Recognition of a mixed hydrophobic and charged site on SdhE

A surface that sets leucines among charged residues poses a double problem: a partner must cover the hydrocarbon without stripping water from charges it cannot pair. The FAD assembly factor SdhE, from a gammaproteobacterium, presented such a site to an antibody Fv. All structures and binding effects described here were predicted by computation, and none was measured.

Target sequence: MERRLRWQCRRGLLELDLLLLRFVDEQYFTLDADNQQVFQALLKLPDQTLLSWVQGQEIPADEFKNIIINITQ

Starting antibody: VH: QVQLVQSGGEVKKPGASVKVSCKASGYTITNHLTSWVRQAPGQGLEWMGWIFLKIRYTKYAQKVQGRVSMTIDTHTSTANMELRSLRSDDTAVYYCAKGDGGTGEDSYGRGLDVWGQGTTVTVSS VL: DVVMTQSPLSLPVTLGQPASISCRSSQSLLMREGFNLLSWFQQRPGQSPRRLIYKASNRASGVPDRFSGSGSGTDFTLKISRVEAEDVGVYYCMQTDDTPYTFGGGTKVEIK

Folding the sequences together gives this model.
Amino acid sequence: MERRLRWQCRRGLLELDLLLLRFVDEQYFTLDADNQQVFQALLKLPDQTLLSWVQGQEIPADEFKNIIINITQ
Amino acid sequence: QVQLVQSGGEVKKPGASVKVSCKASGYTITNHLTSWVRQAPGQGLEWMGWIFLKIRYTKYAQKVQGRVSMTIDTHTSTANMELRSLRSDDTAVYYCAKGDGGTGEDSYGRGLDVWGQGTTVTVSS
Amino acid sequence: DVVMTQSPLSLPVTLGQPASISCRSSQSLLMREGFNLLSWFQQRPGQSPRRLIYKASNRASGVPDRFSGSGSGTDFTLKISRVEAEDVGVYYCMQTDDTPYTFGGGTKVEIK
Repeated sequence: MERRLRWQCRRGLLELDLLLLRFVDEQYFTLDADNQQVFQALLKLPDQTLLSWVQGQEIPADEFKNIIINITQ
Repeated sequence: QVQLVQSGGEVKKPGASVKVSCKASGYTITNHLTSWVRQAPGQGLEWMGWIFLKIRYTKYAQKVQGRVSMTIDTHTSTANMELRSLRSDDTAVYYCAKGDGGTGEDSYGRGLDVWGQGTTVTVSS
Repeated sequence: DVVMTQSPLSLPVTLGQPASISCRSSQSLLMREGFNLLSWFQQRPGQSPRRLIYKASNRASGVPDRFSGSGSGTDFTLKISRVEAEDVGVYYCMQTDDTPYTFGGGTKVEIK
């Protein structure tokens, strides 16, 4: 479970990878099931979409706004 | 010109602490990984950890977890590594090394592209 | 931890002849975008390591073109097409796919 999750965080983009991995290290396993599922859905999105959201270049879709805030804090 | 200049060598007794500094010039230290690697006499390279201050994320090798602290002083552009509760098998040359910040040759910033000159720490009774 | 295995441990070479160093990873280092998180370093006697190759096959700036890297996934090779006296030293591969970052055990290149 955790290894598969960490593998999905490794996109090959330094800042994005480390933000996602930090979230897994520090927050993911304290989330309820619904929010864990939101993160898993986030990981299925294209790398450029995620990069644009974490860099603040685009506003995240509503369902991902809270989790992106938590990933970037 | 990118450069990492480390503090001088030290001789310590078991149980003491050592702080190795690494002054960076020619780049913005907060935007890059700073890694610490050590090499025991006659042996290979061992990664100790890194700090990426841009997102306040520090990772230590399990072998030194609990005894090591890695910090960056942004005013002096200096990375510091403190190793506590020293043992004889901590005798090594300690290196700092820079990663790319997501631009340049290695746009993924994970490589150790520039290294300090090394700091010899000797732990003996 | 990702185990990096180098061979040979010692490589005596004749000046002007090719040299080849093997590195094997206990897990694939290949990223989705088609590059590998594998670097090669040279450590000359008494010096700090110097990066030669990044992403398995890209030469770092200032590295002579006699050095080349190849391989993908779990098997990687560093080649020196014509060994020069200044190439004496220990060569390390390193993975940066997963923490802790790990090095191979090193290959000592000597002129015989």

Antibody residues are marked heavy or light and numbered sequentially along each chain; unmarked residues belong to SdhE. Each design was made from the incumbent, the best design so far, and compared with it.

The first design, heavy I55F with heavy G109F, was predicted to bind far worse. Heavy I55, in CDR-H2, had rested against L18 and L19, while heavy G109 had grazed L14. Either ring may have been too bulky, but no reliable pose emerged to show this.

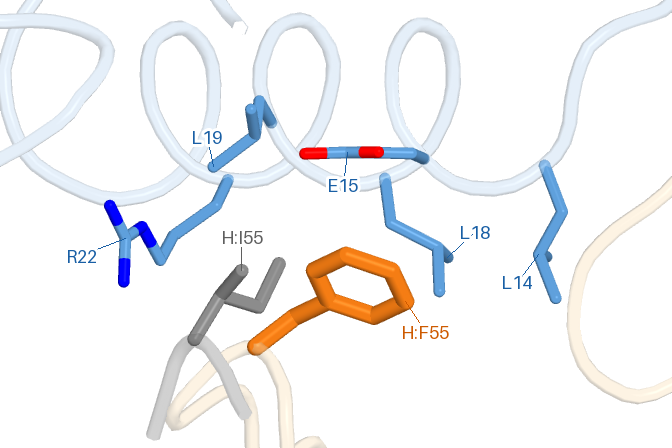
Heavy I55F near L18, L19 and R22, with the old side chain gray, the new one orange and target residues blue. These views use one predicted model apiece and draw its polar contacts as dashes; a bond that most other predictions lack is treated as absent in the text.

Heavy Y57R with light M31F was strongly disfavored by the calculation. The tyrosine had covered L18 and R22 and hydrogen-bonded to D25; the methionine had lain against R10. A new positive charge beside R22 was a plausible liability, although the complex could not be modelled with confidence.

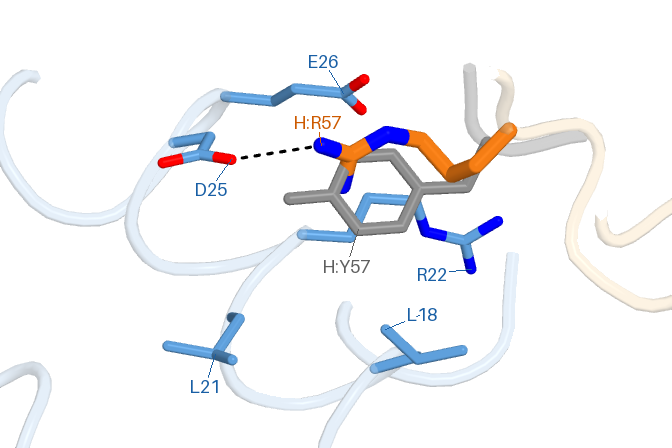
Heavy Y57R near L18, R22 and D25.

Pairing heavy I55F with light D98L gave a design far less likely to bind, by the model. The leucine could not keep light D98's salt bridge to R10, and the pose was again uncertain. Suspicion fell on the recurring phenylalanine, though it was never tested alone.

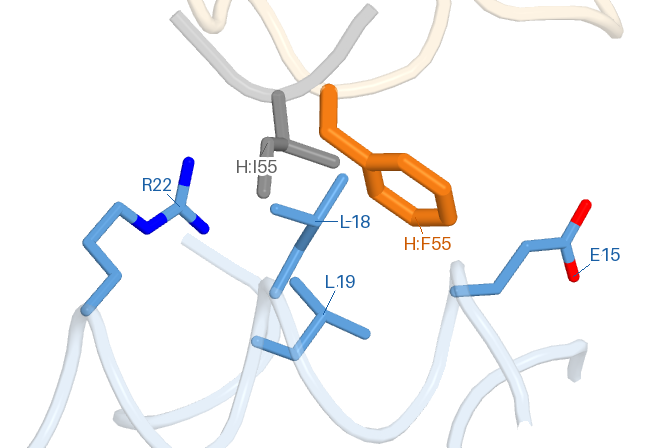
Heavy I55F near E15, L18, L19 and R22.

Heavy L33F with light R32A was expected to be a weaker binder. The phenylalanine still met L18, but the alanine gave up a salt bridge to D47. The pose shifted, parting heavy W50 from L18 and heavy R110 from D17.

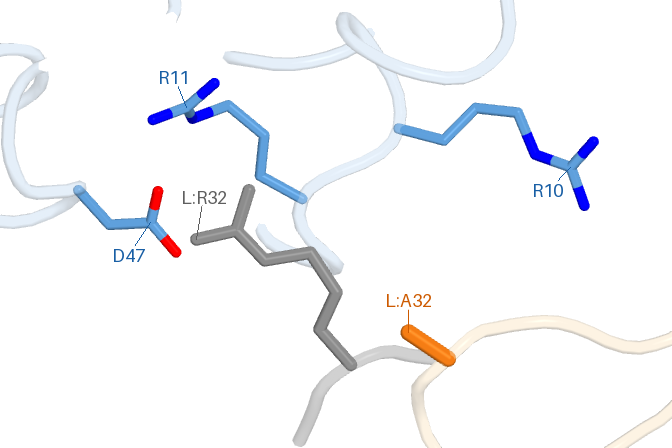
Light R32A near R10, R11 and D47.

Heavy Y57W with light M31G was predicted to bind better and became the incumbent. The tryptophan traded a hydrogen bond to D25 for packing across L18, L21, R22 and D25. The glycine only brushed R10, and light D98 lost its salt bridge there. The broader ring may have outweighed these losses, though the swaps were not separated.

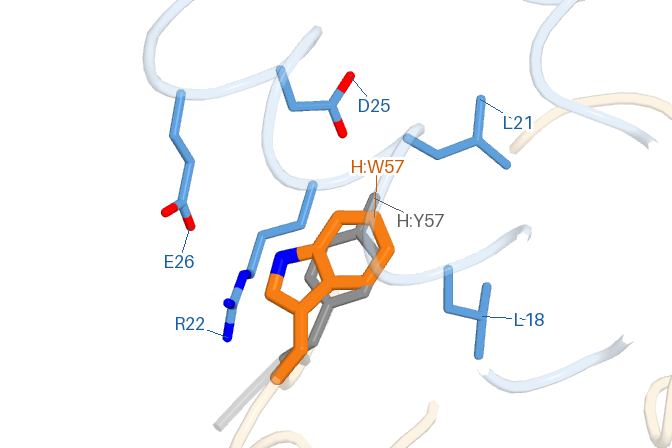
Heavy Y57W near L18, L21, R22 and D25.

Light L30D with light F35Y was favored by the calculation, and both swaps were kept. Light D30 made a backbone hydrogen bond to W7, which the leucine had only skimmed, and the tyrosine just reached G12. Light R32 gained packing on R11 and a hydrogen bond to the R10 backbone, suggesting a better-seated CDR-L1.

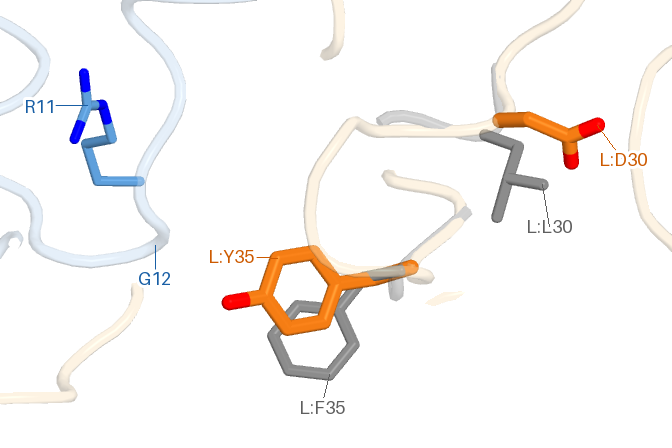
Light L30D and light F35Y near R11 and G12.

With heavy K54H and light S28Q, the antibody was predicted to bind worse. Histidine, usually neutral, replaced the lysine's salt bridge to E15 with a hydrogen bond. Light Q28 gained a backbone hydrogen bond to R3, apparently too little compensation.

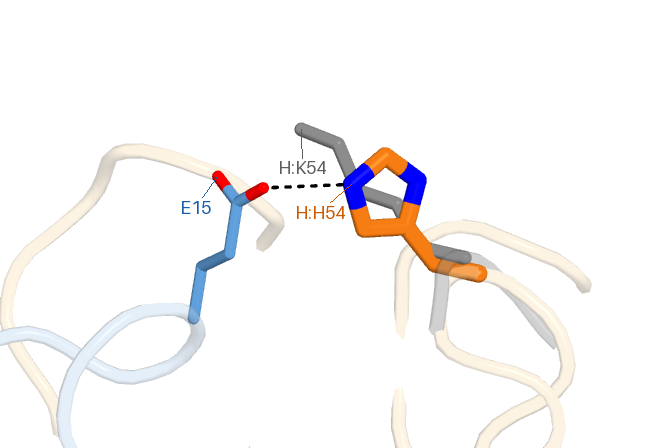
Heavy K54H beside E15.

Light D30G with light R32Y was less likely to bind, by the model. The glycine lost the backbone hydrogen bond to W7. The tyrosine still lay against W7 and Q8 but missed R11 and the R10 backbone, which the long, flexible arginine had reached.

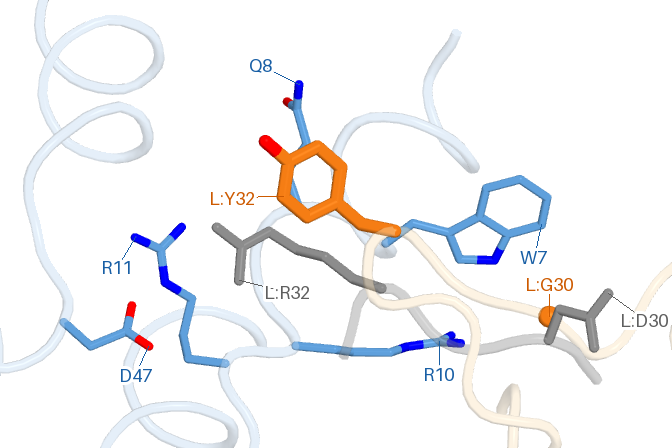
Light R32Y and light D30G near W7, Q8, R10 and R11.

Heavy W57Y with light E33G was disfavored by the calculation. The restored tyrosine recovered its hydrogen bond to D25 but no longer packed against that residue, and the glycine abandoned the glutamate's contacts with R10 and R11. Either loss could have mattered.

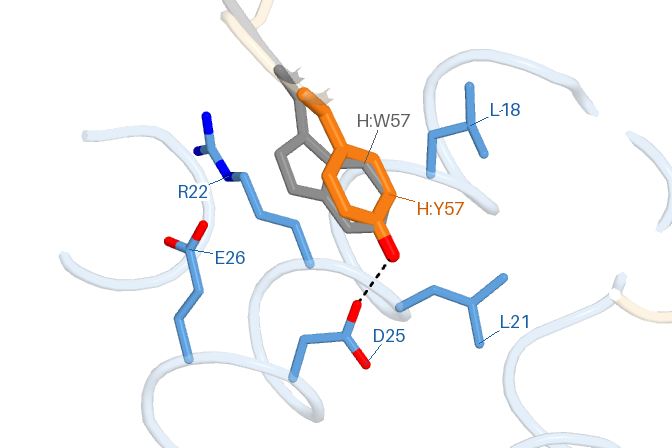
Heavy W57Y near L18, L21, R22 and D25.

Heavy G104D and light Y35I gave what was expected to be a weaker binder. Both positions lost faint contacts, the glycine's with L13 and L51 and the tyrosine's with G12. Light R32 left W7 and Q8 and paired with D47, so the cost may have been indirect.

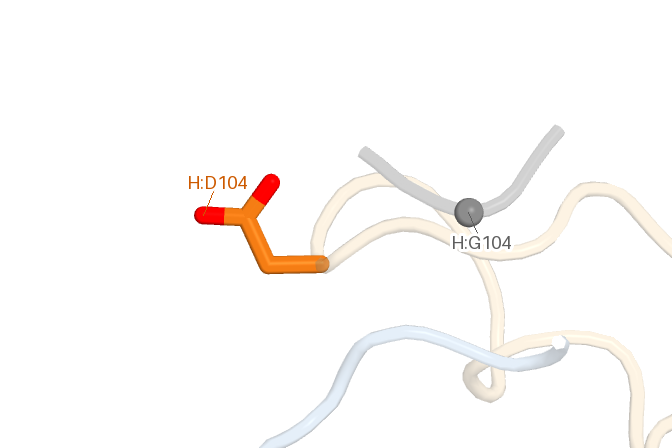
Heavy G104D, with the old binder laid onto the new pose and no target residue close enough to draw.

Heavy Y108R with light P100L was more likely to bind, by the model, and became the incumbent. Neither position held a steady contact before or after. Heavy L33 gained packing on L14 and light R32 on R10, while heavy F52 left L14; the contacts offered no clear explanation.

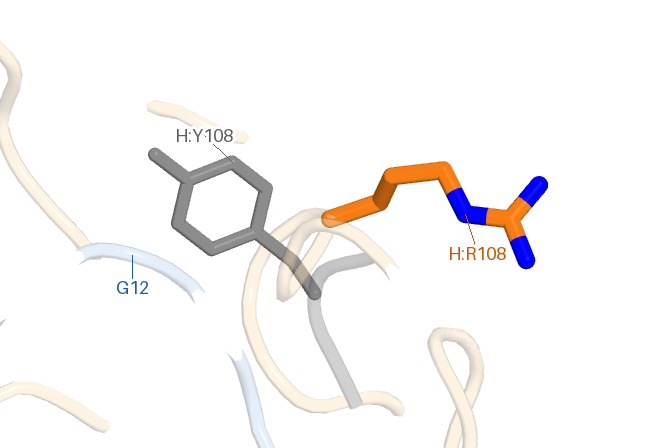
Heavy Y108R near G12.

Heavy R56K with light D97S was predicted to bind about as well, so the incumbent stayed. Heavy position 56 remained peripheral. The serine lost a salt bridge to R10, perhaps offset by a new one between light R32 and D47 and a backbone hydrogen bond between light Y35 and R10.

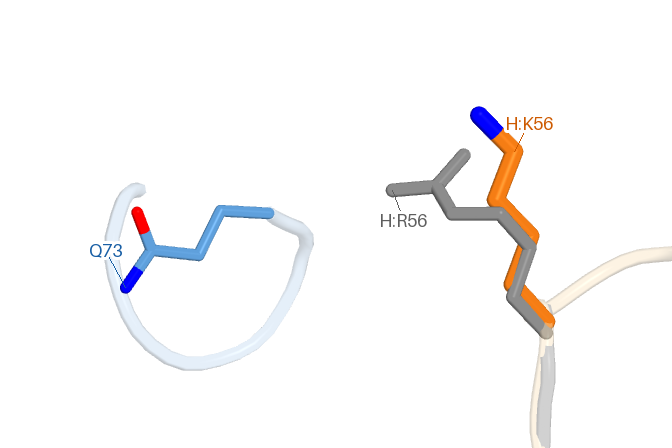
Heavy R56K near Q73.

Heavy S107E with light E33N was neither favored nor disfavored by the calculation, and was set aside. Heavy E107 found no lasting partner. The asparagine surrendered a salt bridge to R10 but removed a negative charge near D17 and hydrogen-bonded to D47 and the R11 backbone, seemingly an even trade.

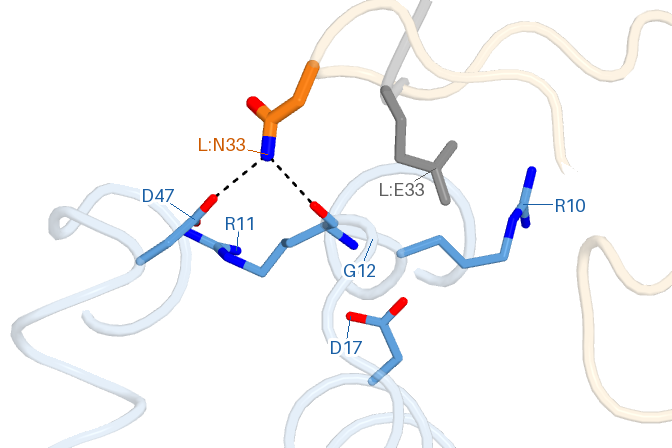
Light E33N near R10, R11, D17 and D47.

Heavy D106S and light Y35N left predicted binding about level and were not kept. The serine settled against L14 with a hydrogen bond between backbones. That gain may have been cancelled in the light chain, which lost its touch on G12 and some of its hold on R10.

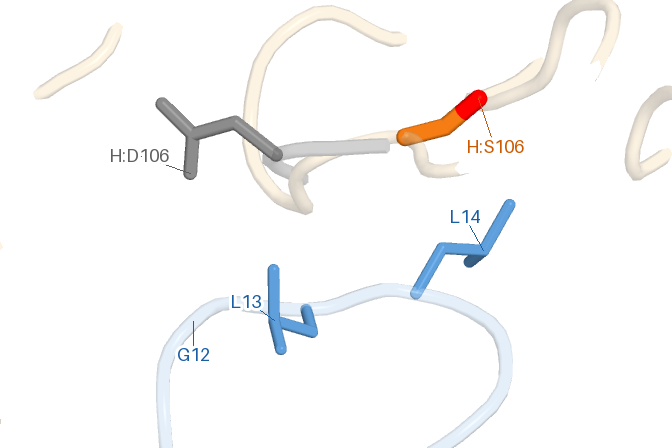
Heavy D106S near G12, L13 and L14.

Heavy W57E with light G31E was expected to be a far weaker binder. The glutamates formed salt bridges to R22 and R10 respectively, but heavy E57 sat near the like-charged E26 and no longer covered L18 or L21. Heavy K59 also lost its bridge to D25. New ion pairs apparently could not replace the aromatic packing.

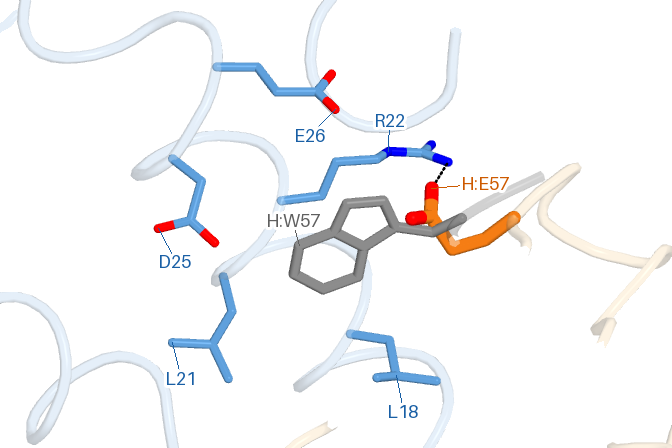
Heavy W57E near L18, L21, R22 and E26.

Heavy W50V with heavy T103Y was predicted to bind far worse. The small valine fell short of L18, and heavy W57 lost its packing on L21 and D25. The tyrosine retained E15 and added Q55, making the missing tryptophan the likelier, though unproven, cause.

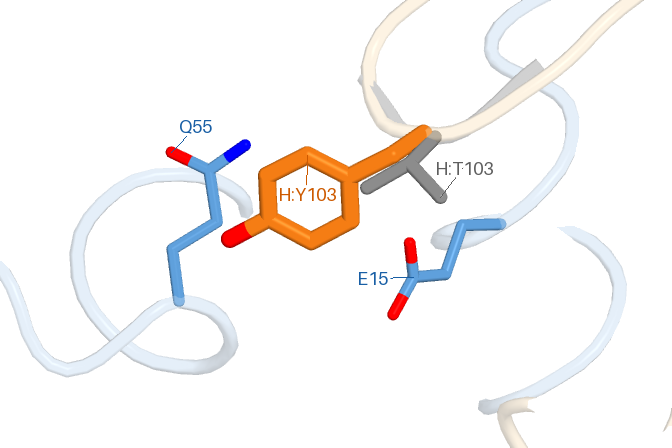
Heavy T103Y near E15 and Q55.

Heavy D100V with light T99Y was disfavored by the calculation. Heavy position 100 still only grazed L14, whereas the tyrosine spread over L14, D17, L18 and L21 and hydrogen-bonded to D17. Light R32 lost contacts with Q8 and the R10 backbone, but the contacts did not readily explain the result.

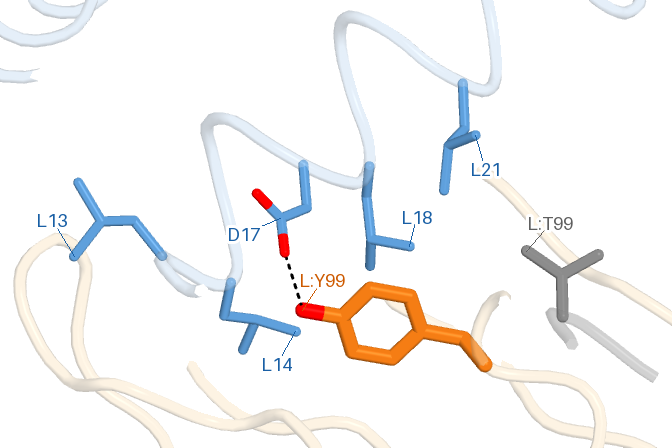
Light T99Y near L14, D17, L18 and L21.

Heavy R110H with light E33Q was about as likely to bind, by the model, and the incumbent stood. The swaps removed salt bridges to D17 and R10 respectively. Each old side chain had also lain near a like charge, the arginine by R10 and the glutamate by D17, so attraction and repulsion may have departed together.

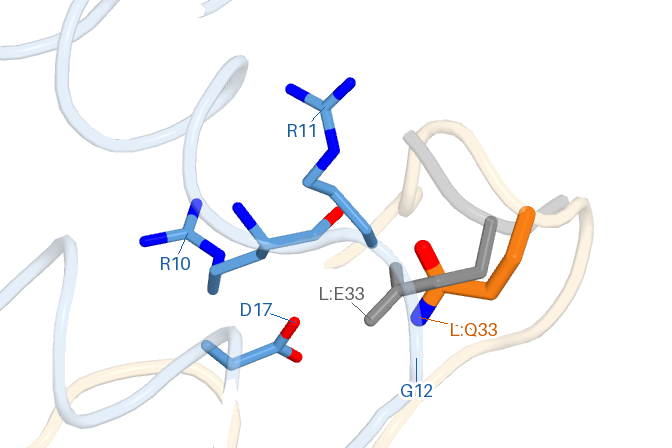
Light E33Q near R10, R11, G12 and D17.

The best design overall carried heavy Y57W and Y108R with light L30D, M31G, F35Y and P100L. It was predicted to bind far better than the starting antibody, with a confidently modelled interface.

Final antibody: VH: QVQLVQSGGEVKKPGASVKVSCKASGYTITNHLTSWVRQAPGQGLEWMGWIFLKIRWTKYAQKVQGRVSMTIDTHTSTANMELRSLRSDDTAVYYCAKGDGGTGEDSRGRGLDVWGQGTTVTVSS VL: DVVMTQSPLSLPVTLGQPASISCRSSQSLDGREGYNLLSWFQQRPGQSPRRLIYKASNRASGVPDRFSGSGSGTDFTLKISRVEAEDVGVYYCMQTDDTLYTFGGGTKVEIK

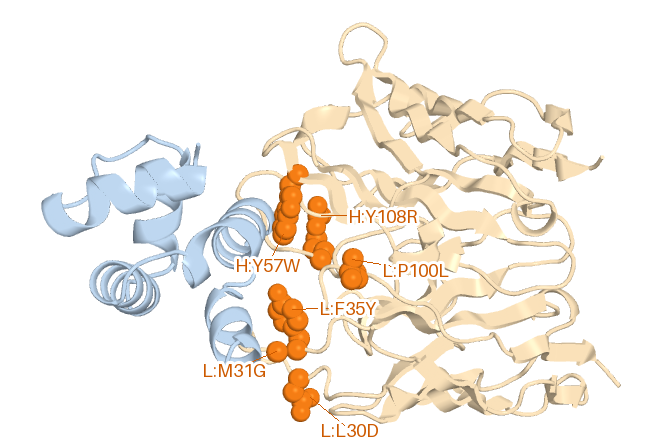
The final complex, with SdhE pale blue, the antibody pale orange and side chains changed from the start as orange spheres.

The predictions favored a hydrophobic cover for L18 and its neighbors: tryptophans at heavy 50 and 57 and isoleucine at heavy 55, alongside heavy F52 and, over L14, heavy L33. Lysines at heavy 54 and 59 flanked this patch, pairing with E15 and D25. In the light chain, the favored loop combined light D30, G31 and Y35 with an arginine at light 32 spanning W7, Q8, R10 and R11. The salt bridges of heavy R110, light E33 and light D97 appeared replaceable.

Because swaps came in pairs, each preference remained an inference. The calculations argued against designs with a charge at heavy 57, phenylalanine at heavy 55, a small side chain at heavy 50, or the loss of heavy K54 or light R32. They favored preserving the cover over the leucines above adding ion pairs around it.